# Mutating a minibinder against a DUF1934 protein

The target was a DUF1934 domain-containing protein from Bacillaceae. Its binding site lay mostly on strands, with help from several loops, and mixed nonpolar side chains with polar and charged ones. The binder was an 84-residue minibinder.

Target sequence: MRKHVEGEKIPINISFRSEIHHEGEKEVISFQTEGHYYIKGNQMFIVFTEEQPSVGTVNVIYKLSDQEAWVSRAGAIKMRQTYRLGEQTAGIYENELGTFQLTIETNKMTLMKDDINKRGSFQMEYELTVHGQSAGTYFITLHYEEVSSI

Starting binder: MRVLARARYSDGSVLTVYKDPPFRNAILVILYDRDGNMTLPYVGVKQEVTEETVRRYIRRAEEVARERGLKSGRRLELRPELLD

Backbone model:
């Protein structure tokens, strides 16, 4: 039985899904990637990369607790956003065209860890406004499984 | 490429249709007036990024801009990065 070690990086496979509802239309984006997680205090950190066709690699960090998530994306674009269950939060997004004000209302957030089966999930539902313009309702699911040794 | 199209107008304003990677499906239709002031008349969520989708988003943004009094020119040029 392996002892839990604070800060130990554990390799994982990640399945990500984002479902977006906007103006009566639905879009779904999904991808699979590799990364790692570690635990520090009461927070779980999930670290991975995203490949985006016109941008390349984006480095992503999710910092998760029971009712709060902090997400950082770094690359050709920069974004940092806090999500708090039952709250409206403000953020910014910067790209080559300018800086855009974000407003997020987080309606659902669930983190489930299954240490026995070496997997888990993070889910949230939020409404996004970009620079005063509604950008839809987002349903995020991130599933992870620890990479088998050997 | 993140810029999908640009449209220029007789009043010197420019609409830029921009795919927003951080939100993966967001399409920003950004209006710059002749003085460089930026507004965001439309945000789309792509169902499929096609020439028709881009043209639809431009039309929607033009309608919103007119309603708000932000643009008063006719379209002079549409330069599609995706529409070729």

All structures and binding effects here were computed, and none was tested by experiment. Each variant was made from the best design so far, called the incumbent, and compared with it.

## M1->L

The binder carrying M1->L was predicted to outperform the starting design. Methionine, in the binder's N-terminal loop, had made no steady contact, whereas leucine lay against target N95 and L97. Leucine's branched hydrocarbon may have suited that target loop, although binder Y32 and M38 lost contacts elsewhere, so the gain had no simple explanation. This variant became the incumbent.

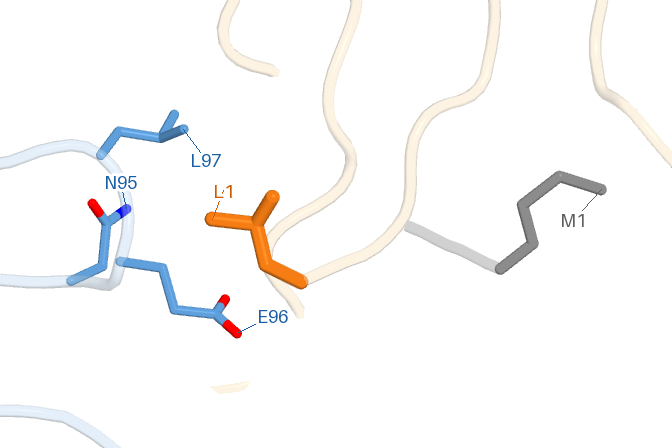
M1->L near target N95, E96 and L97, with the old binder laid onto the new pose, the old side chain gray, the new one orange and target residues blue. Here and below, any dashes link polar atoms that lie close in one sampled model; the text counts only contacts that most of the models share.

## P22->A and L40->V

The variant with P22->A and L40->V was modelled as a stronger binder. Both positions lay in binder loops. Alanine preserved proline's packing with target V55 and I77 and its backbone hydrogen bond to R73. Valine kept target F100 and H131 but no longer reached V130, while binder M38 regained its contacts with F100 and H131. Smaller side chains may have let the surfaces settle together, but neither mutation could be credited alone. Both were carried forward.

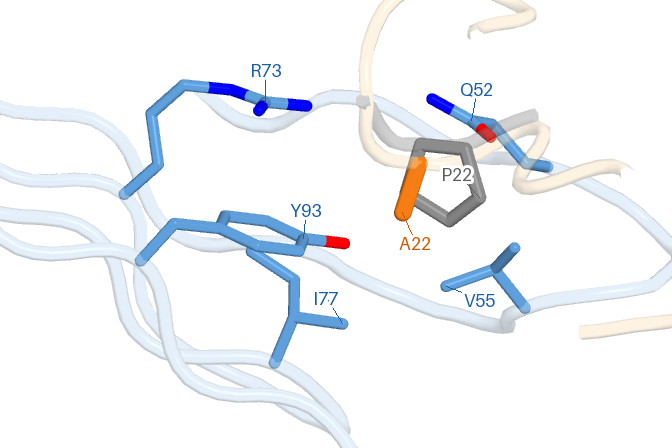
P22->A beside target Q52, V55, R73, I77 and Y93.

## F23->A

The F23->A variant was expected to bind better than the incumbent. In this binder loop, phenylalanine had touched target Y93, L128 and V130, and alanine retained only Y93. Other contacts shifted: binder R24, L28 and V43 met target R73, Y93 and V130, respectively, while binder D20 and Y42 lost hydrogen bonds. One inference was that the bulky ring, despite its own packing, had hindered the fit of its neighbors. The alanine was kept.

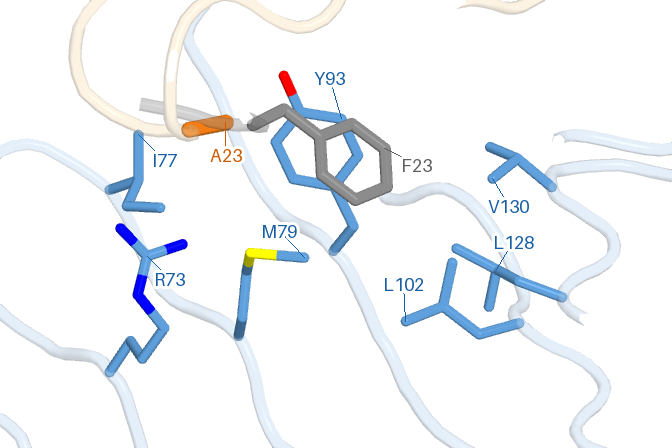
F23->A among target R73, M79, Y93, L128 and V130.

## P21->E

Once P21->E was in the sequence, predicted affinity was essentially unchanged. The binder's loop proline had rested against target V55, and glutamate instead hydrogen-bonded to target S54. An exposed hydrogen bond competes with water, so it may have been worth no more than the packing it replaced. The incumbent stayed.

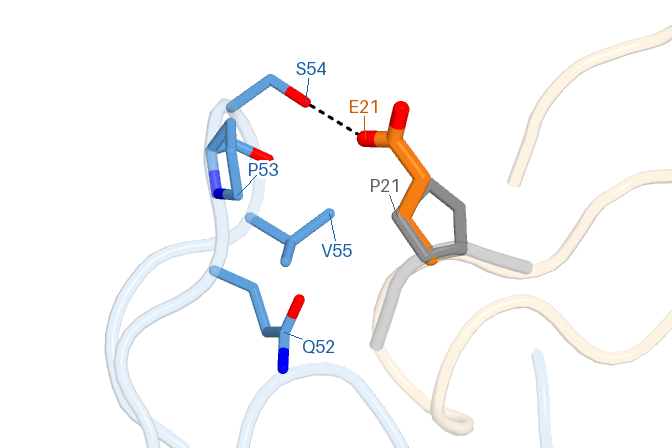
P21->E beside target Q52, P53, S54 and V55.

## R24->D, V45->W and R56->N

The mutant combining R24->D, V45->W and R56->N was predicted to bind less avidly. At binder loop position 24, aspartate kept target I29 but lost F16, R73 and the salt bridge to E50. In the binder's first helix, asparagine lost the salt bridge to target E25. Tryptophan, replacing a loop valine that had only grazed the surface, spread across target I20, H22, E27, L128, A135 and Y138 and hydrogen-bonded to the A135 backbone. Lost charge pairing may have outweighed that packing, or the large ring may have carried its own cost. None was kept.

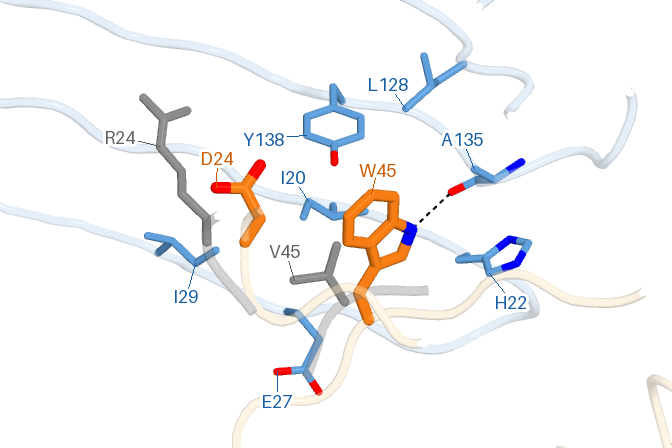
R24->D and V45->W with target I20, H22, E27, I29, L128, A135 and Y138.

## L1->M, N25->P and K71->R

With L1->M, N25->P and K71->R, computed binding was tighter than the incumbent's. All three lay in binder loops. The restored methionine made the same contacts as leucine with target N95, E96 and L97, and position 71 had no steady contact with either side chain. Proline reached target V130, where asparagine had had no regular partner. Binder L28 also moved from target Y93 to F100, and binder V40 gained target Q133.

Proline offers a nonpolar ring and restricts the backbone, which made it a plausible contributor, though this variant did not isolate it. All three mutations entered the incumbent.

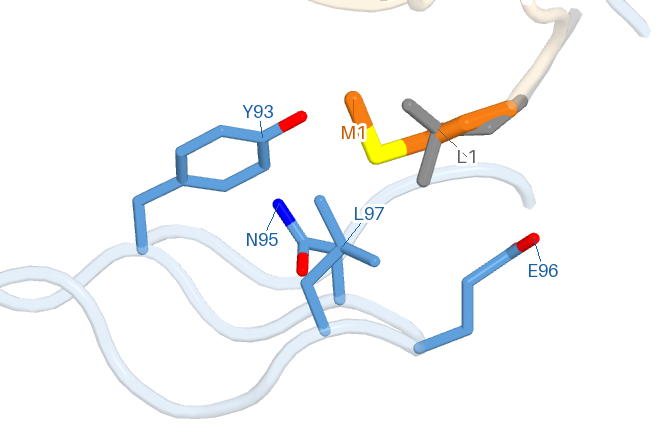
L1->M near target Y93, N95, E96 and L97.

## P21->A, L28->I and I30->V

The binder carrying P21->A, L28->I and I30->V matched the incumbent in predicted binding. Loop position 21 still only brushed target S54 and V55. On the binder's third strand, position 28 exchanged target F100 for Y93, while valine at 30 held on to F100. Both strand positions thus still set aliphatic groups against aromatic rings, which may explain the tolerance. The mutations were not adopted.

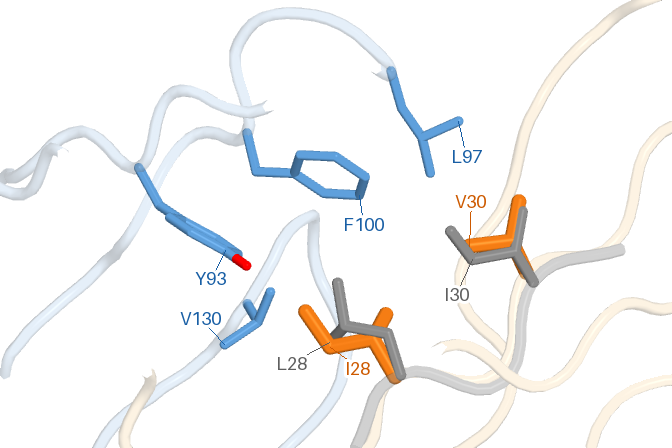
L28->I and I30->V facing target Y93, L97, F100 and V130.

## R56->K

The R56->K variant was modelled as an equally effective binder. From the binder's first helix, lysine formed a salt bridge with target E25, just as arginine had. Either positive group apparently served, and the incumbent kept arginine.

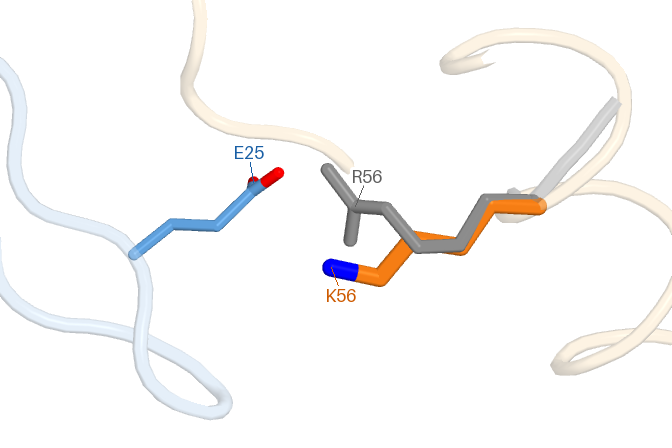
R56->K opposite target E25.

## D20->Y, V40->S and V45->K

The variant with D20->Y, V40->S and V45->K was expected to bind far worse. It could not be placed reliably on the target, so its new contacts were unknown. In the incumbent's loops, D20 had hydrogen-bonded to target Y93, V40 had lain against target F100, H131 and Q133, and V45 against target I20 and H22. Making both valines polar while enlarging position 20 could have disturbed several patches at once. The variant was discarded.

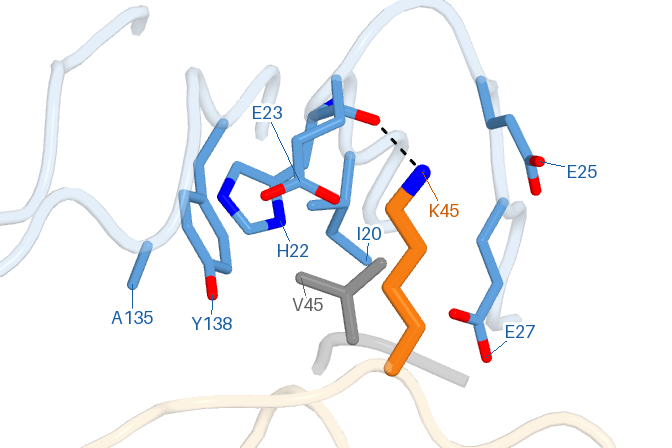
V45->K with target I20, H22, E23, E25 and E27.

## P25->A

With P25->A in place, predicted affinity fell. The binder loop lost its contact with target V130, and alanine only skimmed target I20 and I29. Binder V40 also lost target Q133, and binder K46 and Q47 rearranged their polar contacts. This single mutation showed a modelled preference for proline over alanine, perhaps through packing, loop stiffness or both. Proline stayed.

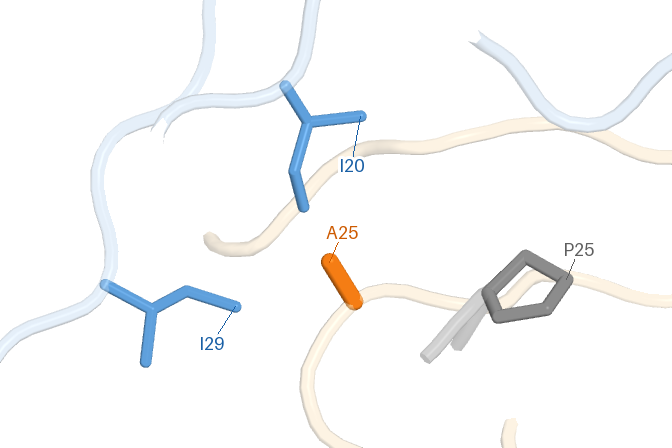
P25->A near target I20 and I29, with the old binder laid onto the new pose.

## V45->L

The V45->L mutant was predicted to bind about as avidly as the incumbent. Valine in this binder loop had touched target I20 and H22, and the longer leucine added H21, E25, K26 and E27. Those added partners were polar or charged, so covering them with hydrocarbon may have offered little. Valine was retained.

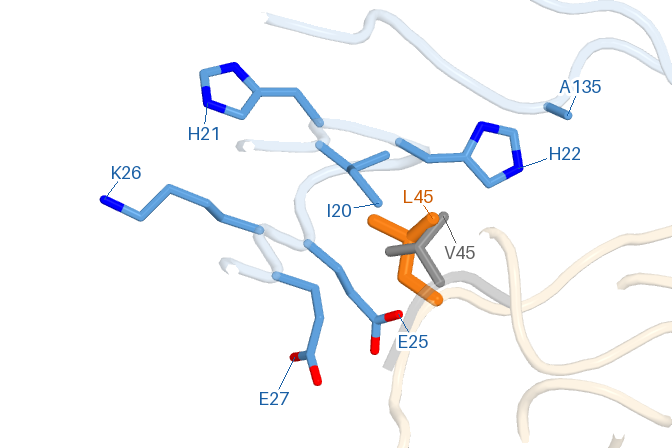
V45->L alongside target I20, H21, H22, E25, K26 and E27.

## R24->Y

For R24->Y, computed binding was hard to distinguish from the incumbent's. The binder's loop arginine had packed with target F16 and I29 and formed a salt bridge to E50, but it also sat near the positive target R73. Tyrosine packed with I29 and R73 and hydrogen-bonded to both E50 and R73. Relief from repulsion may have balanced the loss of the salt bridge and of binder P25's contact with target V130. The incumbent stood.

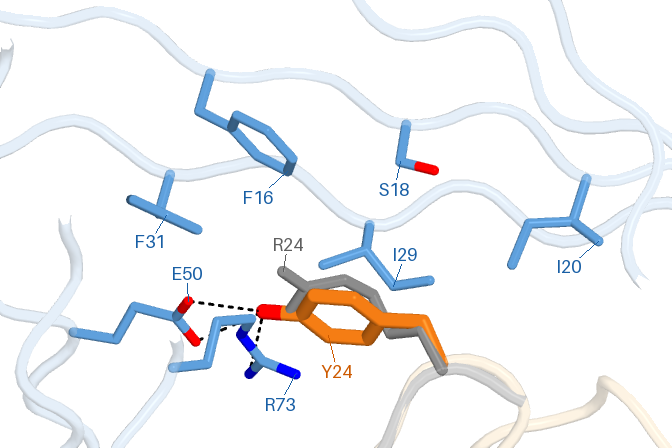
R24->Y among target F16, I29, E50 and R73.

## L28->V and P41->N

The binder carrying L28->V and P41->N was predicted to underperform the incumbent by a wide margin. On the third strand, leucine had reached target F100, but the shorter valine found no steady partner. Binder loop position 41 remained at the fringe of target Q133. Since isoleucine at 28 had kept an aromatic contact in a tolerated variant, inadequate reach was a reasonable suspect. Removing proline could also have loosened the loop, and the two effects could not be separated. Neither mutation was kept.

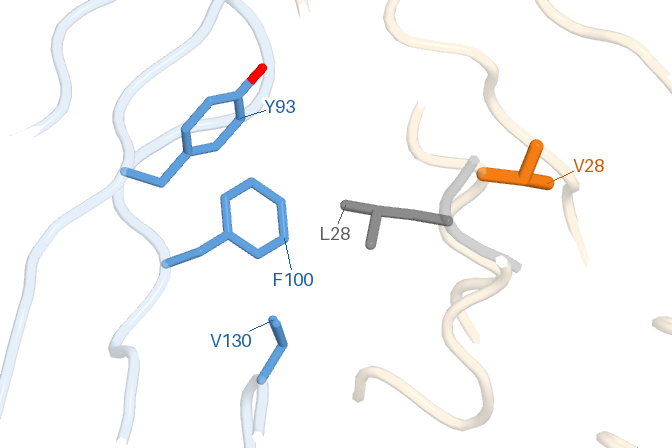
L28->V facing target Y93, F100 and V130.

## K46->S

The K46->S variant was modelled as a comparable binder. The binder's loop lysine had lain along target E25 and E27, formed a salt bridge with E27 and hydrogen-bonded to the K26 backbone. Serine replaced all this with a hydrogen bond to E25. A small, neutral polar group seemed sufficient here, but the incumbent kept lysine.

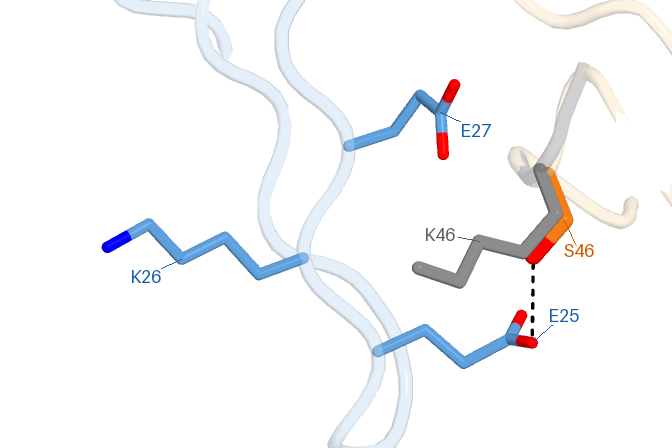
K46->S beside target E25, K26 and E27.

## A23->Q, V40->K and V64->L

The variant with A23->Q, V40->K and V64->L was expected to bind much worse. In the binder's loops, glutamine reached target M79, where alanine had made only glancing contacts, while lysine lost target F100 and scarcely met H131 and Q133. Helix position 64 lost a marginal contact with target Q133. Renewed bulk at 23 or a charge at 40 could each have hurt, and binder P25 and M38 also lost packing. The variant was set aside.

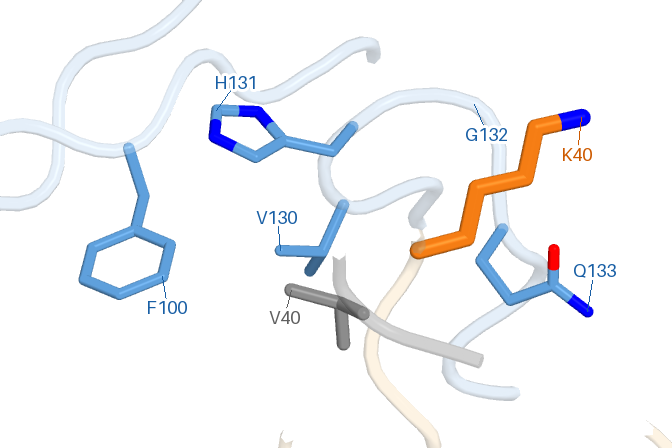
V40->K near target F100, V130, H131, G132 and Q133.

## A22->E and Y57->F

Once A22->E and Y57->F were introduced, predicted affinity was lower. Glutamate in the binder loop touched target V55, V58, G75 and I77 and hydrogen-bonded to the backbone of A76 and I77, but alanine's backbone bond to target R73 was gone. In the binder's helix, phenylalanine lacked tyrosine's hydroxyl and lost both the hydrogen bond and the packing with target E25. That loss, or the cost of placing a charge among nonpolar groups, may have been responsible. Neither mutation was carried forward.

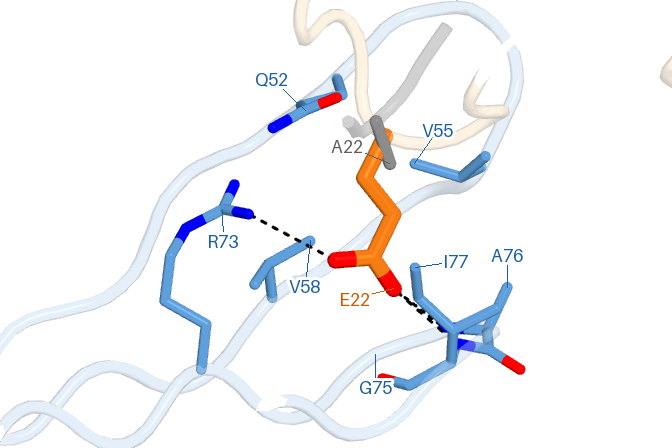
A22->E among target V55, V58, R73, G75, A76 and I77.

## K46->D

The K46->D mutant was predicted to bind far less avidly. Where lysine in the binder loop had paired with target E27, aspartate set one negative charge beside another. Binder Y57 also lost its hold on target E25. Because serine had been tolerated here, repulsion was a likelier cause than the missing salt bridge alone. Lysine stayed.

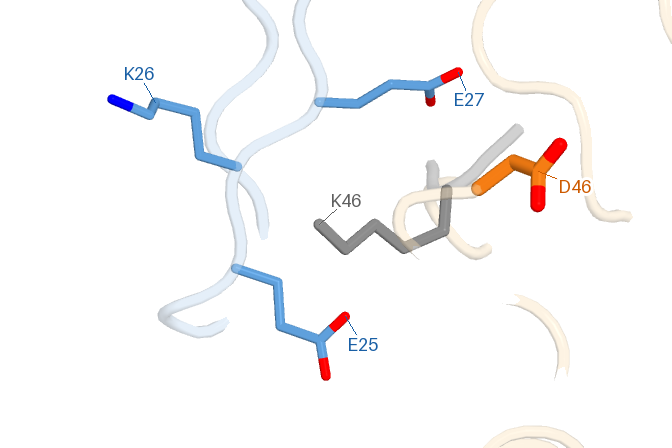
K46->D beside target E25, K26 and E27.

## The resulting design

The best design was the incumbent established by L1->M, N25->P and K71->R. With position 1 back to methionine, it differed from the start by P22->A, F23->A, N25->P, L40->V and K71->R. It was predicted to bind far better than the starting binder, and its interface was modelled with confidence.

Final binder: MRVLARARYSDGSVLTVYKDPAARPAILVILYDRDGNMTVPYVGVKQEVTEETVRRYIRRAEEVARERGLRSGRRLELRPELLD

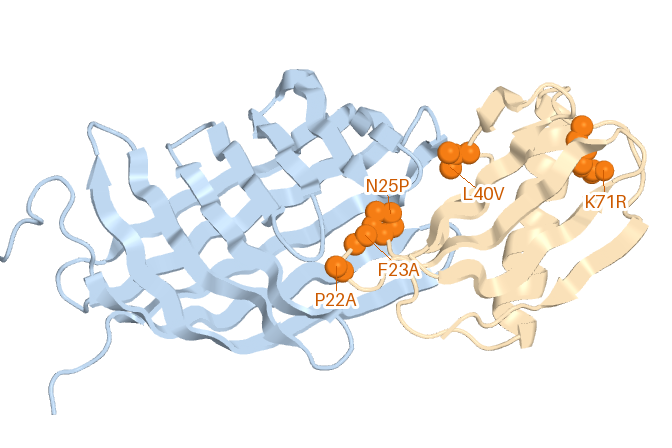
The whole final complex, with the target pale blue, the binder pale orange and side chains that differ from the start as orange spheres.

## What this target wanted from a binder

The predictions favored a compact binder loop near target R73, I77 and V130, with alanine at 22 and 23 and proline at 25. Single mutations supported the choices at 23 and 25. Binder position 24 accepted arginine or tyrosine, both long enough to bond with target E50.

Around target F100 and H131, the favored designs used nonpolar side chains at binder positions 28, 30, 38 and 40. Leucine or isoleucine served at 28, isoleucine or valine at 30, and valine at 40. Methionine or leucine at binder position 1 covered target L97, and valine or leucine at 45 covered target I20 and H22.

Along the acidic stretch of target E23, E25 and E27, the predictions favored positive or hydrogen-bonding binder residues: lysine or serine at 46, arginine or lysine at 56, tyrosine at 57 and the unmutated R60.

The clearest things to avoid in the binder were a negative charge at 46, phenylalanine at 23 and alanine in place of proline at 25. Polar residues at 40, valine at 28 and acids at 22 or 24 also appeared in weaker predicted binders, but only alongside other mutations, so those warnings were less certain.